# Fitting an antibody to an acidic surface on YnaB

The site on YnaB, an uncharacterized protein from Bacillus subtilis, posed a problem of mixed chemistry. Its aromatic rings lay among aspartates and glutamates, so a binder had to cover nonpolar surface while leaving the carboxylates with water or polar partners. The binder here was an antibody Fv, numbered sequentially along each chain. No binding measurements entered this account; every structure and outcome was predicted.

Target sequence: MEDATFHFKDPASPQEISDIEQKLGVTFPNDYKEFLLQHNGMEMFDGIEILSLEGIIEYNEVQDFPEGYVLIGYHFDGRYVIDTNKSKNGLGYMLYLDSIDDIEDAINLDSNFEIWFDMLVSLNGTKYWEVNPNLQEYYKLVSE

Starting design: VH: QVQLQESGPGLVKPSETLSLTCTVSGFTPEARYDHWVRQAPGKGLEWLGVIMKLGVITYNTPFTSRLTISVDTSKNQFSLKLSSVTAADTAVYYCARYTPPFDFHWGQGTLVTVSS VL: EIVLTQSPDFQSVTPKEKVTITCRASQSVSNSLHWYQQKPDQSPKLLIKHASTLQSGIPSRFSGSGSGTDFTLTINSLEAEDAATYYCQQTYNMPLTFGQGTKLEIK

Predicted structure:
């Protein structure tokens, strides 16, 4: 209970990742897989949760998403989703959804997982796309 | 079917530490956010903070120096400690569990009186 | 911090009348706005979740509407048992916040 800012889970194995990809019928982006190989899930300040592979199975069963969209985290009442149809190109695949929004209403963060994660950490969990559109546009350009 | 129950002393002396535990029974979801809320007599609801299952916490700003929330996942319990209490901390204290999506469960509440 | 301001603070009402309580947020909370009923010596009871979704077991005379910053709780035909204090709550951003409450009494 020492550091209330971050808590990490143990790494996932390559086999565990592959098994979940097969079960979901998707291919995860490489930067997200590198995160999972370090931490199979994480909690961060401001109610941010990156789901473990077990949590991904549990919580994606209750989503009504088109094929290829995978819920990977919560921001308390909000949701973070990977569009694996776009991640094949390596860019622009992170989405944010409010609690009951459909995928058509998602906010495109125009970021890969690594940039999204770094932005949240650097800004202490701030939903940066709401408060500074210029920062979002800058990181979109950097992520290509 | 999820049930929450607050427990702890109902009387605390000024300057001492108020300590409460919430015990949760029933289904335990993977993602869960455990809250403390209080209500002074005749006043509104005041959110104190939340703890996630691995121990990440967000406190309401006025309480950051005095409040400690903790979790014991093995016992399905979470706890509150509020230090240096005064009469202003007299309130009914509620625990609650939010589980995405769309589920809030509240305890019955327990009155804690700060008095000499 | 997102401030929720309810109106009115207090209302004395006649049974069978329609009651409207409003909640205004200092910034958008999208649909993450919920309504609770609290009777004396009881814990808060969820009525409406996510602006307009009626919680299971709640009478259909209760309804909610709104999105973003302006939300309304409506009781279409007030019953005597509806005398209580009503709170809105937002769950969009931490810290979670409640409105100051609206107390309804029966004339």
């Amino acid at each position: 209970m020492e550091d209330a800012t971050f808590h990490f889970k143990d790494p996932a194995s390559p086999q565990e990742i592959s098994d979940i990809e097969q079960k979901l019928g998707v291919t995860f982006p490489n930067d997200y897989k590198e995160f999972l190989l370090q931490h199979n899930g994480m909690e961060m300040f401001d109610g941010i949760e990156i789901l473990s592979l077990e949590g991904i199975i549990e919580y994606n069963e209750v989503q009504d998403f088109p094929e290829g969209y995978v819920l990977i985290g919560y921001h308390f009442d909000g949701r973070y989703v990977i569009d694996t149809n776009k991640s094949k190109n390596g860019l622009g695949y992170m989405l944010y959804l409010d609690s009951i929004d459909d995928i058509e209403d998602a906010i495109n963060l125009d970021s890969n997982f690594e940039i999204w994660f770094d932005m949240l950490v650097s800004l202490n969990g701030t939903k940066y796309w709401e408060v500074n559109p210029n920062l979002q546009e800058y990181y979109k350009l950097v992520s290509e | 079917q999820v049930q929450l129950q607050e427990s702890g002393p109902g009387l605390v002396k000024p300057s001492e530490t108020l300590s409460l535990t919430c015990t949760v029974s029933g289904f335990t979801p993977e993602a869960r956010y455990d809250h403390w809320v209080r209500q002074a007599p005749g006043k509104g609801l005041e959110w104190l903070g939340v703890i996630m299952k691995l121990g990440v916490i967000t406190y309401n700003t006025p309480f950051t120096s005095r409040l400690t929330i903790s979790v014991d996942t093995s016992k399905n319990q979470f706890s509150l400690k509020l230090s240096s209490v005064t009469a202003a901390d007299t309130a009914v204290y509620y625990c609650a569990r939010y589980t995405p999506p769309f589920d809030f469960h509240w305890g019955q509440g327990t009155l804690v009186t700060v008095s000499s | 911090e997102i401030v929720l301001t309810q109106s009115p603070d207090f209302q004395s009402v006649t049974p069978k009348e329609k009651v409207t309580i409003t909640c205004r947020a200092s910034q958008s909370v999208s649909n993450s706005l919920h309504w609770y009923q609290q009777k004396p010596d009881q814990s808060p009871k969820l009525l409406i979740k996510h602006a307009s979704t009626l919680q299971s077991g709640i009478p259909s005379r209760f309804s909610g509407s709104g999105s973003g910053t302006d939300f309304t709780l409506t009781i279409n035909s007030l019953e005597a048992e509806d005398a209580a204090t009503y709170y809105c709550q937002q769950t969009y951003n931490m810290p979670l916040t409640f409105g100051q409450g609206t107390k309804l009494e029966i004339k």

In the starting complex, heavy Y33, H35 and Y98 and light T91, M94 and L96 surrounded target F76, and several polar side chains hydrogen-bonded to neighboring D77. CDR-H2 lay against target H7 and E43, while the light chain reached target D98, K127 and E130. Each mutant was built on and compared with the best design so far, called the template.

## 1. Heavy L54->G

Heavy L54->G gave a predicted poorer binder than the template. In CDR-H2, leucine had rested against target H7, K9 and E43, with backbone hydrogen bonds to H7 and E43. Glycine held no lasting contact, and the antibody bound in a different pose. Removing the side chain altogether may have left the loop too flexible.

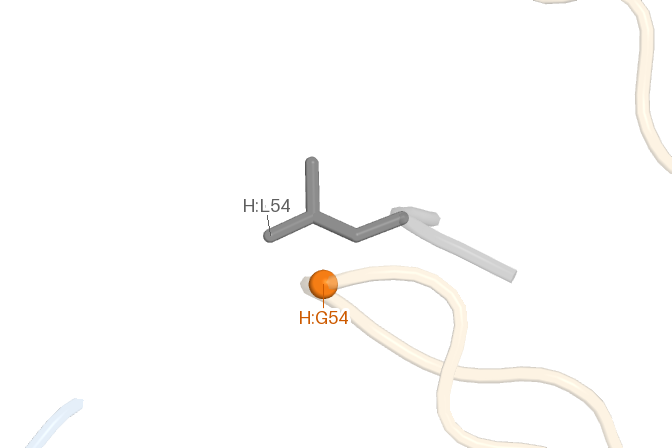
Heavy L54->G with the old binder laid onto the new pose, the old side chain gray and the new residue orange; target residues, blue in close-ups, were too distant to draw. Each close-up shows one of several predicted models, with close polar atoms joined by dashes; the discussion ignores those that don't recur across predictions.

## 2. Heavy Y33->R, K53->R and I57->T

Scoring placed heavy Y33->R, K53->R and I57->T level with the template, which was retained. In CDR-H1, R33 kept tyrosine's contacts with target F76 and the G47 backbone and added a salt bridge to E49. Heavy R53 lost lysine's bridge to E49 and lay near the positive target K9, while heavy T57 bonded to target A4, backbone to backbone. Gains and losses seemed to cancel.

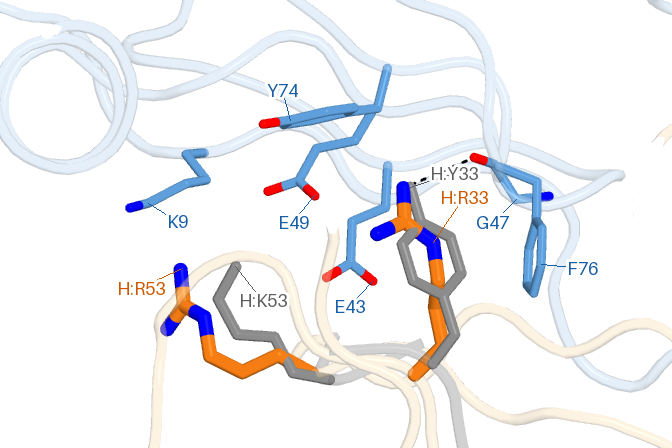
Heavy Y33->R and K53->R with target K9, E43, G47, E49 and F76.

## 3. Heavy G55->W

The heavy G55->W mutant looked like a far worse binder in the model. Glycine had only grazed target A4, H7 and E43, and with tryptophan no reliable complex emerged. This CDR-H2 turn probably needed glycine's small size or its unusual backbone angles.

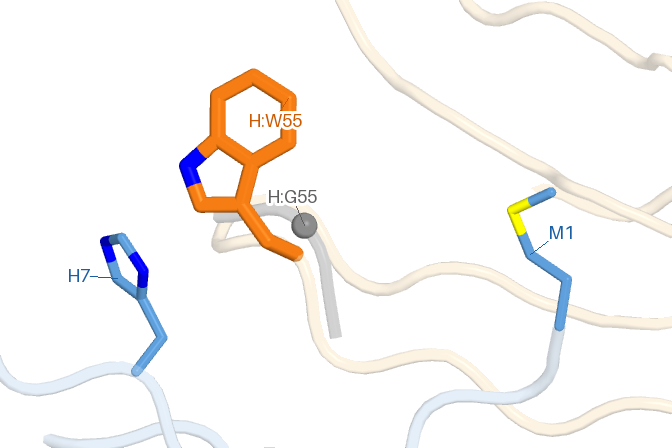
Heavy G55->W with target M1 and H7.

## 4. Heavy M52->Y and F104->L, light M94->R

In this model, heavy M52->Y and F104->L with light M94->R appeared to leave binding far worse. Heavy M52 had lain across target E43, G47 and E49, light M94 had met D46 and F76, and heavy F104 had brushed F76. The mutant could not be placed with confidence. Its fit around F76 may have suffered, but no single change could be blamed.

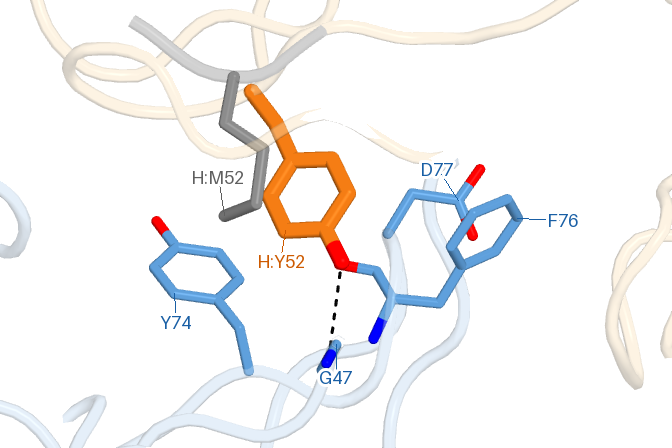
Heavy M52->Y, the old binder laid onto the new pose, with target G47, Y74, F76 and D77.

## 5. Heavy V56->H and Y98->S, light S32->Y

Heavy V56->H and Y98->S with light S32->Y gave a far poorer predicted binder, with no dependable pose. Heavy V56 had nestled against target T5, F6, H7, E43 and M44. Heavy Y98 had covered target F76 and, like light S32, hydrogen-bonded to D77. Either region, or both, could have been disrupted.

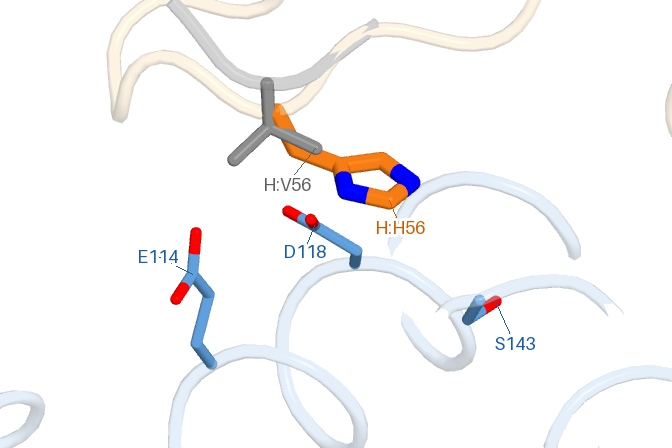
Heavy V56->H, the old binder laid onto the new pose, with target E114, D118 and S143.

## 6. Heavy I57->F, light T91->V and N93->R

The calculation placed heavy I57->F with light T91->V and N93->R level with the template, so none was kept. Heavy F57 made fuller contact with target A4. In CDR-L3, V91 still touched target F76 and D77 but lacked the hydroxyl that had bonded to D77. Light R93 exchanged a hydrogen bond to target K127 for a salt bridge to E130, in what seemed an even trade overall.

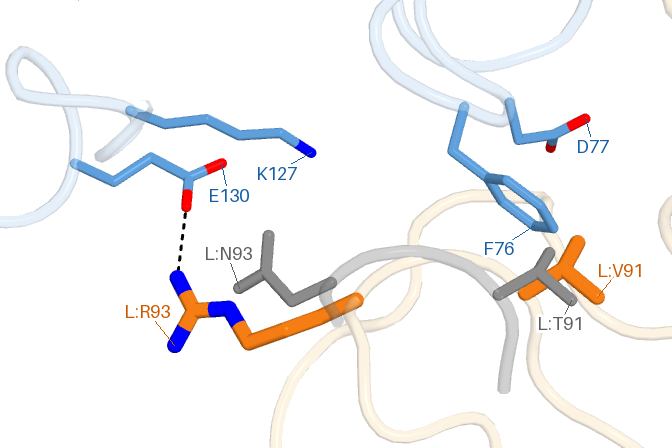
Light T91->V and N93->R with target F76, D77, K127 and E130.

## 7. Heavy Y33->R

The heavy Y33->R mutant looked far worse in predicted binding and had no convincing pose. Tyrosine had covered target G47 and F76 and bonded to the G47 backbone. Arginine had been tolerated in mutant 2, so its effect apparently depended on heavy positions 53 and 57, although the contacts did not establish how.

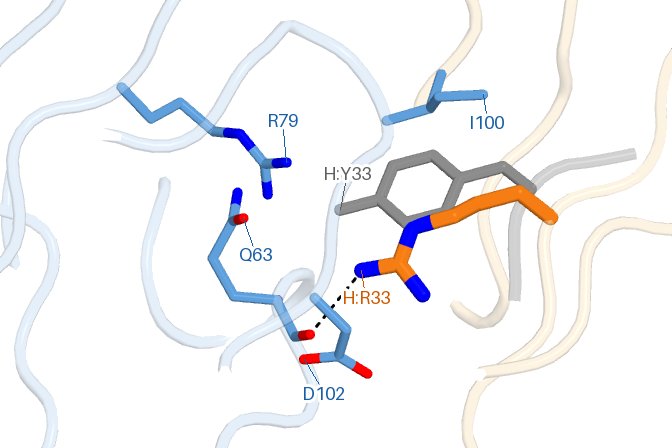
Heavy Y33->R, the old binder laid onto the new pose, with target Q63, R79, I100 and D102.

## 8. Heavy F27->Y

In the model, heavy F27->Y left binding no better or worse, and it was not retained. This CDR-H1 phenylalanine had skimmed target E58, and the added hydroxyl formed a hydrogen bond to it. At the interface rim, that bond probably did little more than replace one to water.

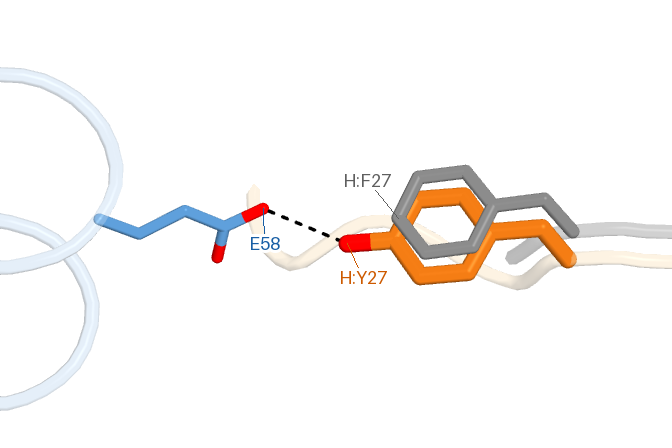
Heavy F27->Y with target E58.

## 9. Heavy L54->N and I57->V, light Y92->Q

Heavy L54->N and I57->V with light Y92->Q were predicted to bind far more poorly than the template. Heavy L54 had contacted target H7, K9 and E43, heavy I57 had grazed A4, and light Y92 had leaned on and hydrogen-bonded to K127 and E130. Without a trustworthy new pose, the contacts could not explain the loss.

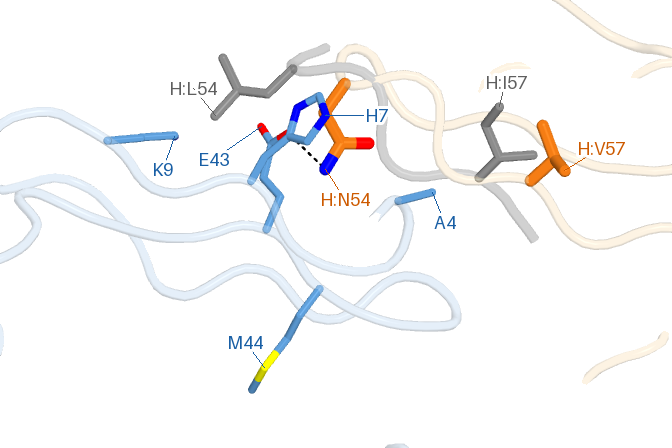
Heavy L54->N and I57->V with target A4, H7, K9, E43 and M44.

## 10. Light S30->D

Scoring put light S30->D far below the template, with no reliable complex. This CDR-L1 serine had hydrogen-bonded to target D98. Aspartate would have set one carboxylate against another, making repulsion the likely cause.

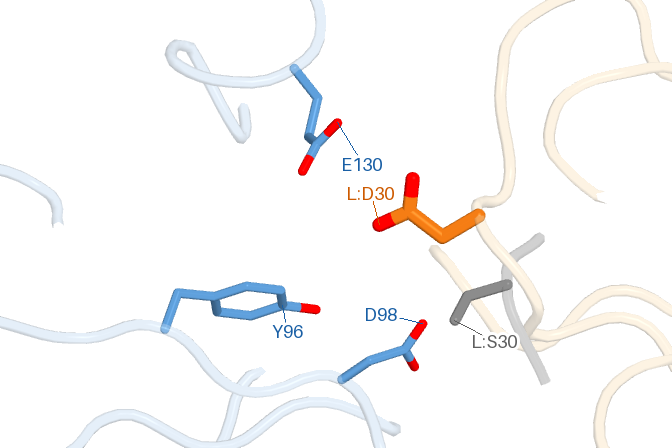
Light S30->D with target Y96, D98 and E130.

## 11. Heavy Y98->F

The heavy Y98->F mutant looked like a worse binder in the calculation. The CDR-H3 ring still met target F76, but it now lay against D77 with no hydroxyl to offer. Light H50 also lost its bond to D77. Covering a carboxylate while withdrawing its partners probably carried a cost.

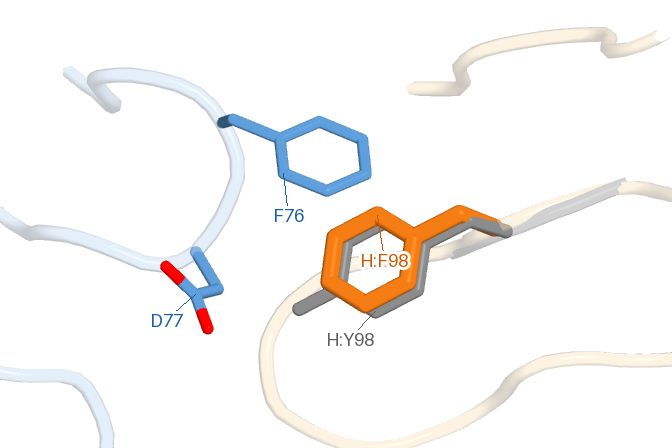
Heavy Y98->F with target F76 and D77.

## 12. Heavy G55->R and F104->I, light M94->F

Heavy G55->R and F104->I with light M94->F appeared to leave modelled binding far worse, and the pose was uncertain. Heavy F104 and light M94 had both bordered target F76. Losing heavy G55, near target H7, might alone have sufficed, as in mutant 3, but the effects were not separated.

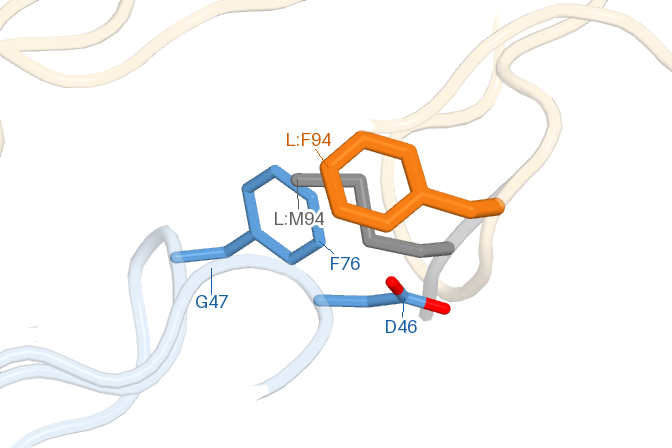
Light M94->F with target D46, G47 and F76.

## 13. Heavy H35->F, V56->L and Y98->K

Heavy H35->F, V56->L and Y98->K gave a far poorer predicted binder that found no secure placement. Heavy H35 and Y98 had flanked target F76, and heavy V56 had fitted against H7, E43 and M44. Lysine could in principle have paired with target D77, but lost ring contact or crowding at the other positions may have outweighed that.

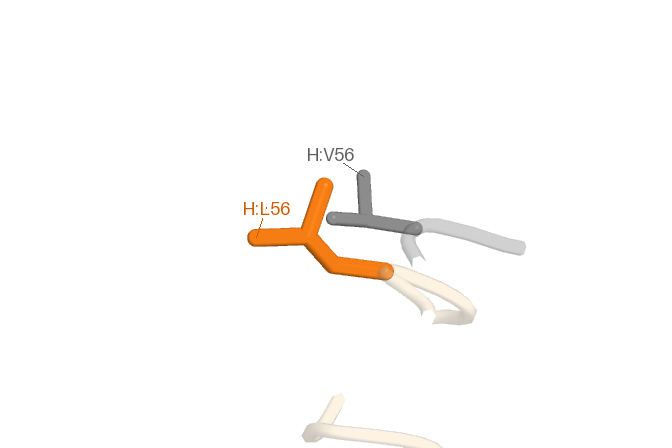
Heavy V56->L, the old binder laid onto the new pose, with no target residue near enough to draw.

## 14. Heavy L54->S

The prediction placed heavy L54->S above the template, and this mutant became the new template. Serine gave up contact with target K9 and the backbone bond to H7, but still touched H7 and kept the backbone bond to E43. Its hydroxyl also bonded to E43, something glycine could not offer. That may have outweighed the loss of heavy K53's backbone bond to the same carboxylate.

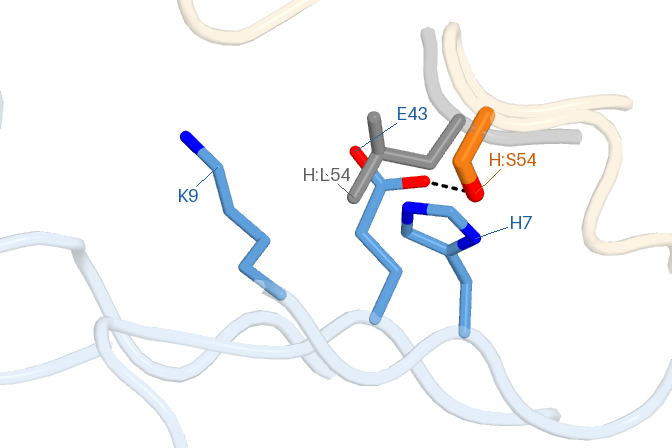
Heavy L54->S with target H7, K9 and E43.

## 15. Light M94->L

The light M94->L mutant looked neither better nor worse in predicted binding, so methionine stayed. Leucine lost contact with target G47 but preserved those with D46 and F76, and nearby light residues gained contacts with target D98. A nonpolar side chain of similar size seemed sufficient here.

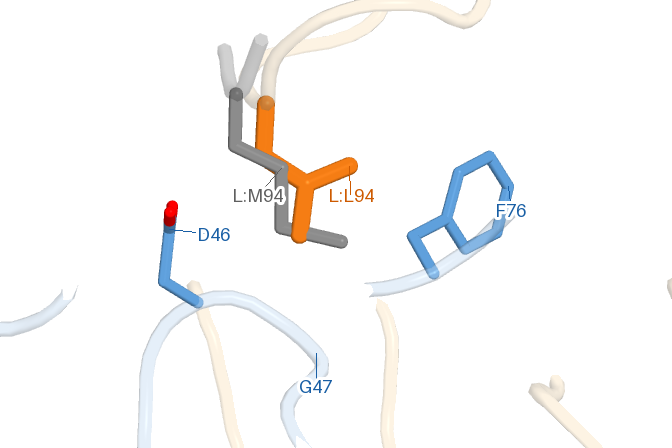
Light M94->L with target D46, G47 and F76.

## 16. Heavy S54->L and P100->L, light Y92->K

In this model, heavy S54->L and P100->L with light Y92->K appeared to improve binding slightly, and all were carried forward. Light K92 replaced tyrosine's ring contacts with salt bridges to target D98 and E130, keeping its backbone bond to K127 despite their like charges. Heavy L100 met target Y74, as proline had.

Heavy L54 regained target K9 but lacked serine's hydroxyl bond to E43. Beside it, heavy K53 recovered its backbone bond to E43 and lost salt bridges to E43 and E49. Since serine had been favored in isolation, the gain probably came from one or both of the other changes.

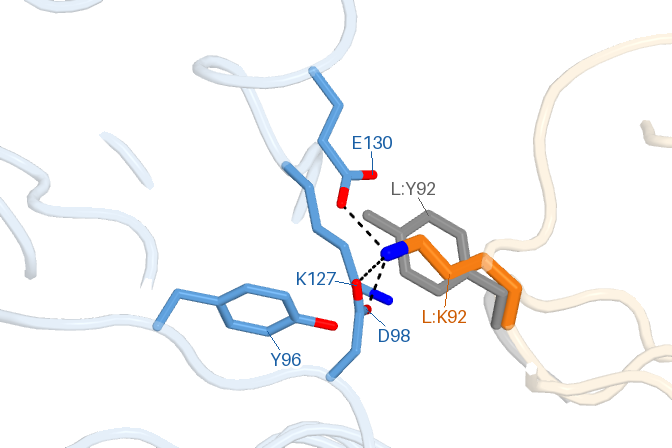
Light Y92->K with target Y96, D98, K127 and E130.

## 17. Light Q55->E

Light Q55->E gave a predicted better binder and was adopted into the template. Neither glutamine nor glutamate at this CDR-L2 position held a persistent contact with YnaB, so the contacts did not explain the gain.

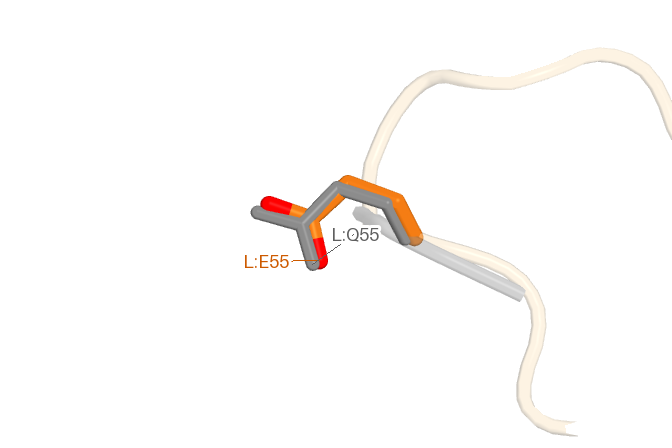
Light Q55->E, with no target residue near enough to draw.

## 18. Heavy P29->G, A31->V and V56->A

Scoring placed heavy P29->G, A31->V and V56->A slightly above the template, and they were kept. In the template, neither P29 nor A31 had steadily engaged YnaB. Now heavy G29 skimmed target E58 and Y59, while heavy V31 lay against E49, Y59 and Y74 with a backbone bond to Y59. Between them, heavy E30 gained a salt bridge to target K9.

Heavy A56 kept target E43 and M44 but released T5, F6 and H7, and light S30 and H50 lost bonds to target D98 and S99, respectively. Closer seating of CDR-H1 may have narrowly repaid these losses, though no change was tested alone.

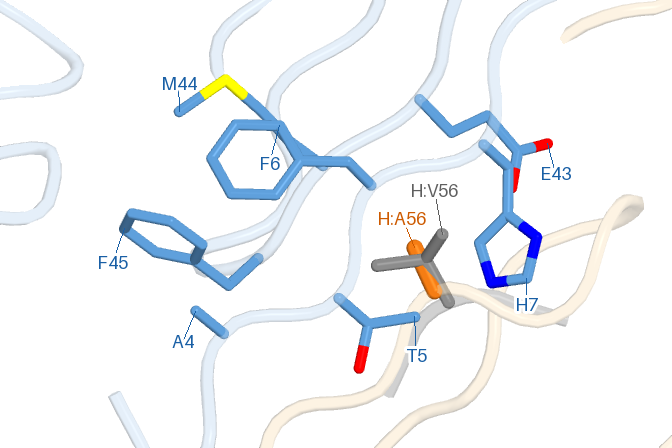
Heavy V56->A with target T5, F6, H7, E43 and M44.

## The resulting design and the needs of the site

Mutant 18 was the best overall, with predicted binding far better than the start and a confidently modelled interface. It differed from the start by heavy P29->G, A31->V, V56->A and P100->L and light Q55->E and Y92->K.

Final design: VH: QVQLQESGPGLVKPSETLSLTCTVSGFTGEVRYDHWVRQAPGKGLEWLGVIMKLGAITYNTPFTSRLTISVDTSKNQFSLKLSSVTAADTAVYYCARYTLPFDFHWGQGTLVTVSS VL: EIVLTQSPDFQSVTPKEKVTITCRASQSVSNSLHWYQQKPDQSPKLLIKHASTLESGIPSRFSGSGSGTDFTLTINSLEAEDAATYYCQQTKNMPLTFGQGTKLEIK

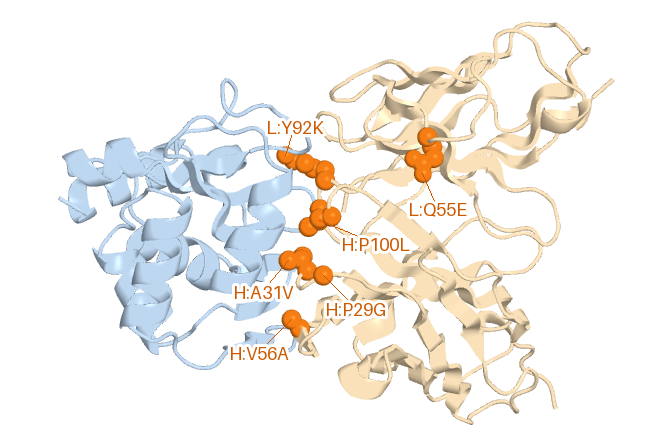
The whole final complex, with YnaB pale blue, the antibody pale orange and side chains that differed from the start as orange spheres.

The predictions favored a largely nonpolar enclosure for target F76, built from heavy Y33, H35 and Y98 and light T91, M94 and L96, with leucine also acceptable at light 94. Target D77 was served by hydroxyls from heavy Y98 and light S32 and T91, with the clearest evidence for Y98. Against target H7 and E43, they favored glycine at heavy 55 and serine or leucine at heavy 54, serine being better in direct comparison. Small valine or alanine suited heavy 56.

Toward the edges, the best predicted design had aliphatic side chains at heavy 31 and 100 beside target Y74, and lysine at light 92 between target D98 and E130, though each was tested only in combination. Glutamate at light 55 helped for no visible reason.

The predictions argued against bulk at heavy 55, glycine at heavy 54, arginine alone at heavy 33, removal of the heavy Y98 hydroxyl, and a negative charge at light 30 facing target D98.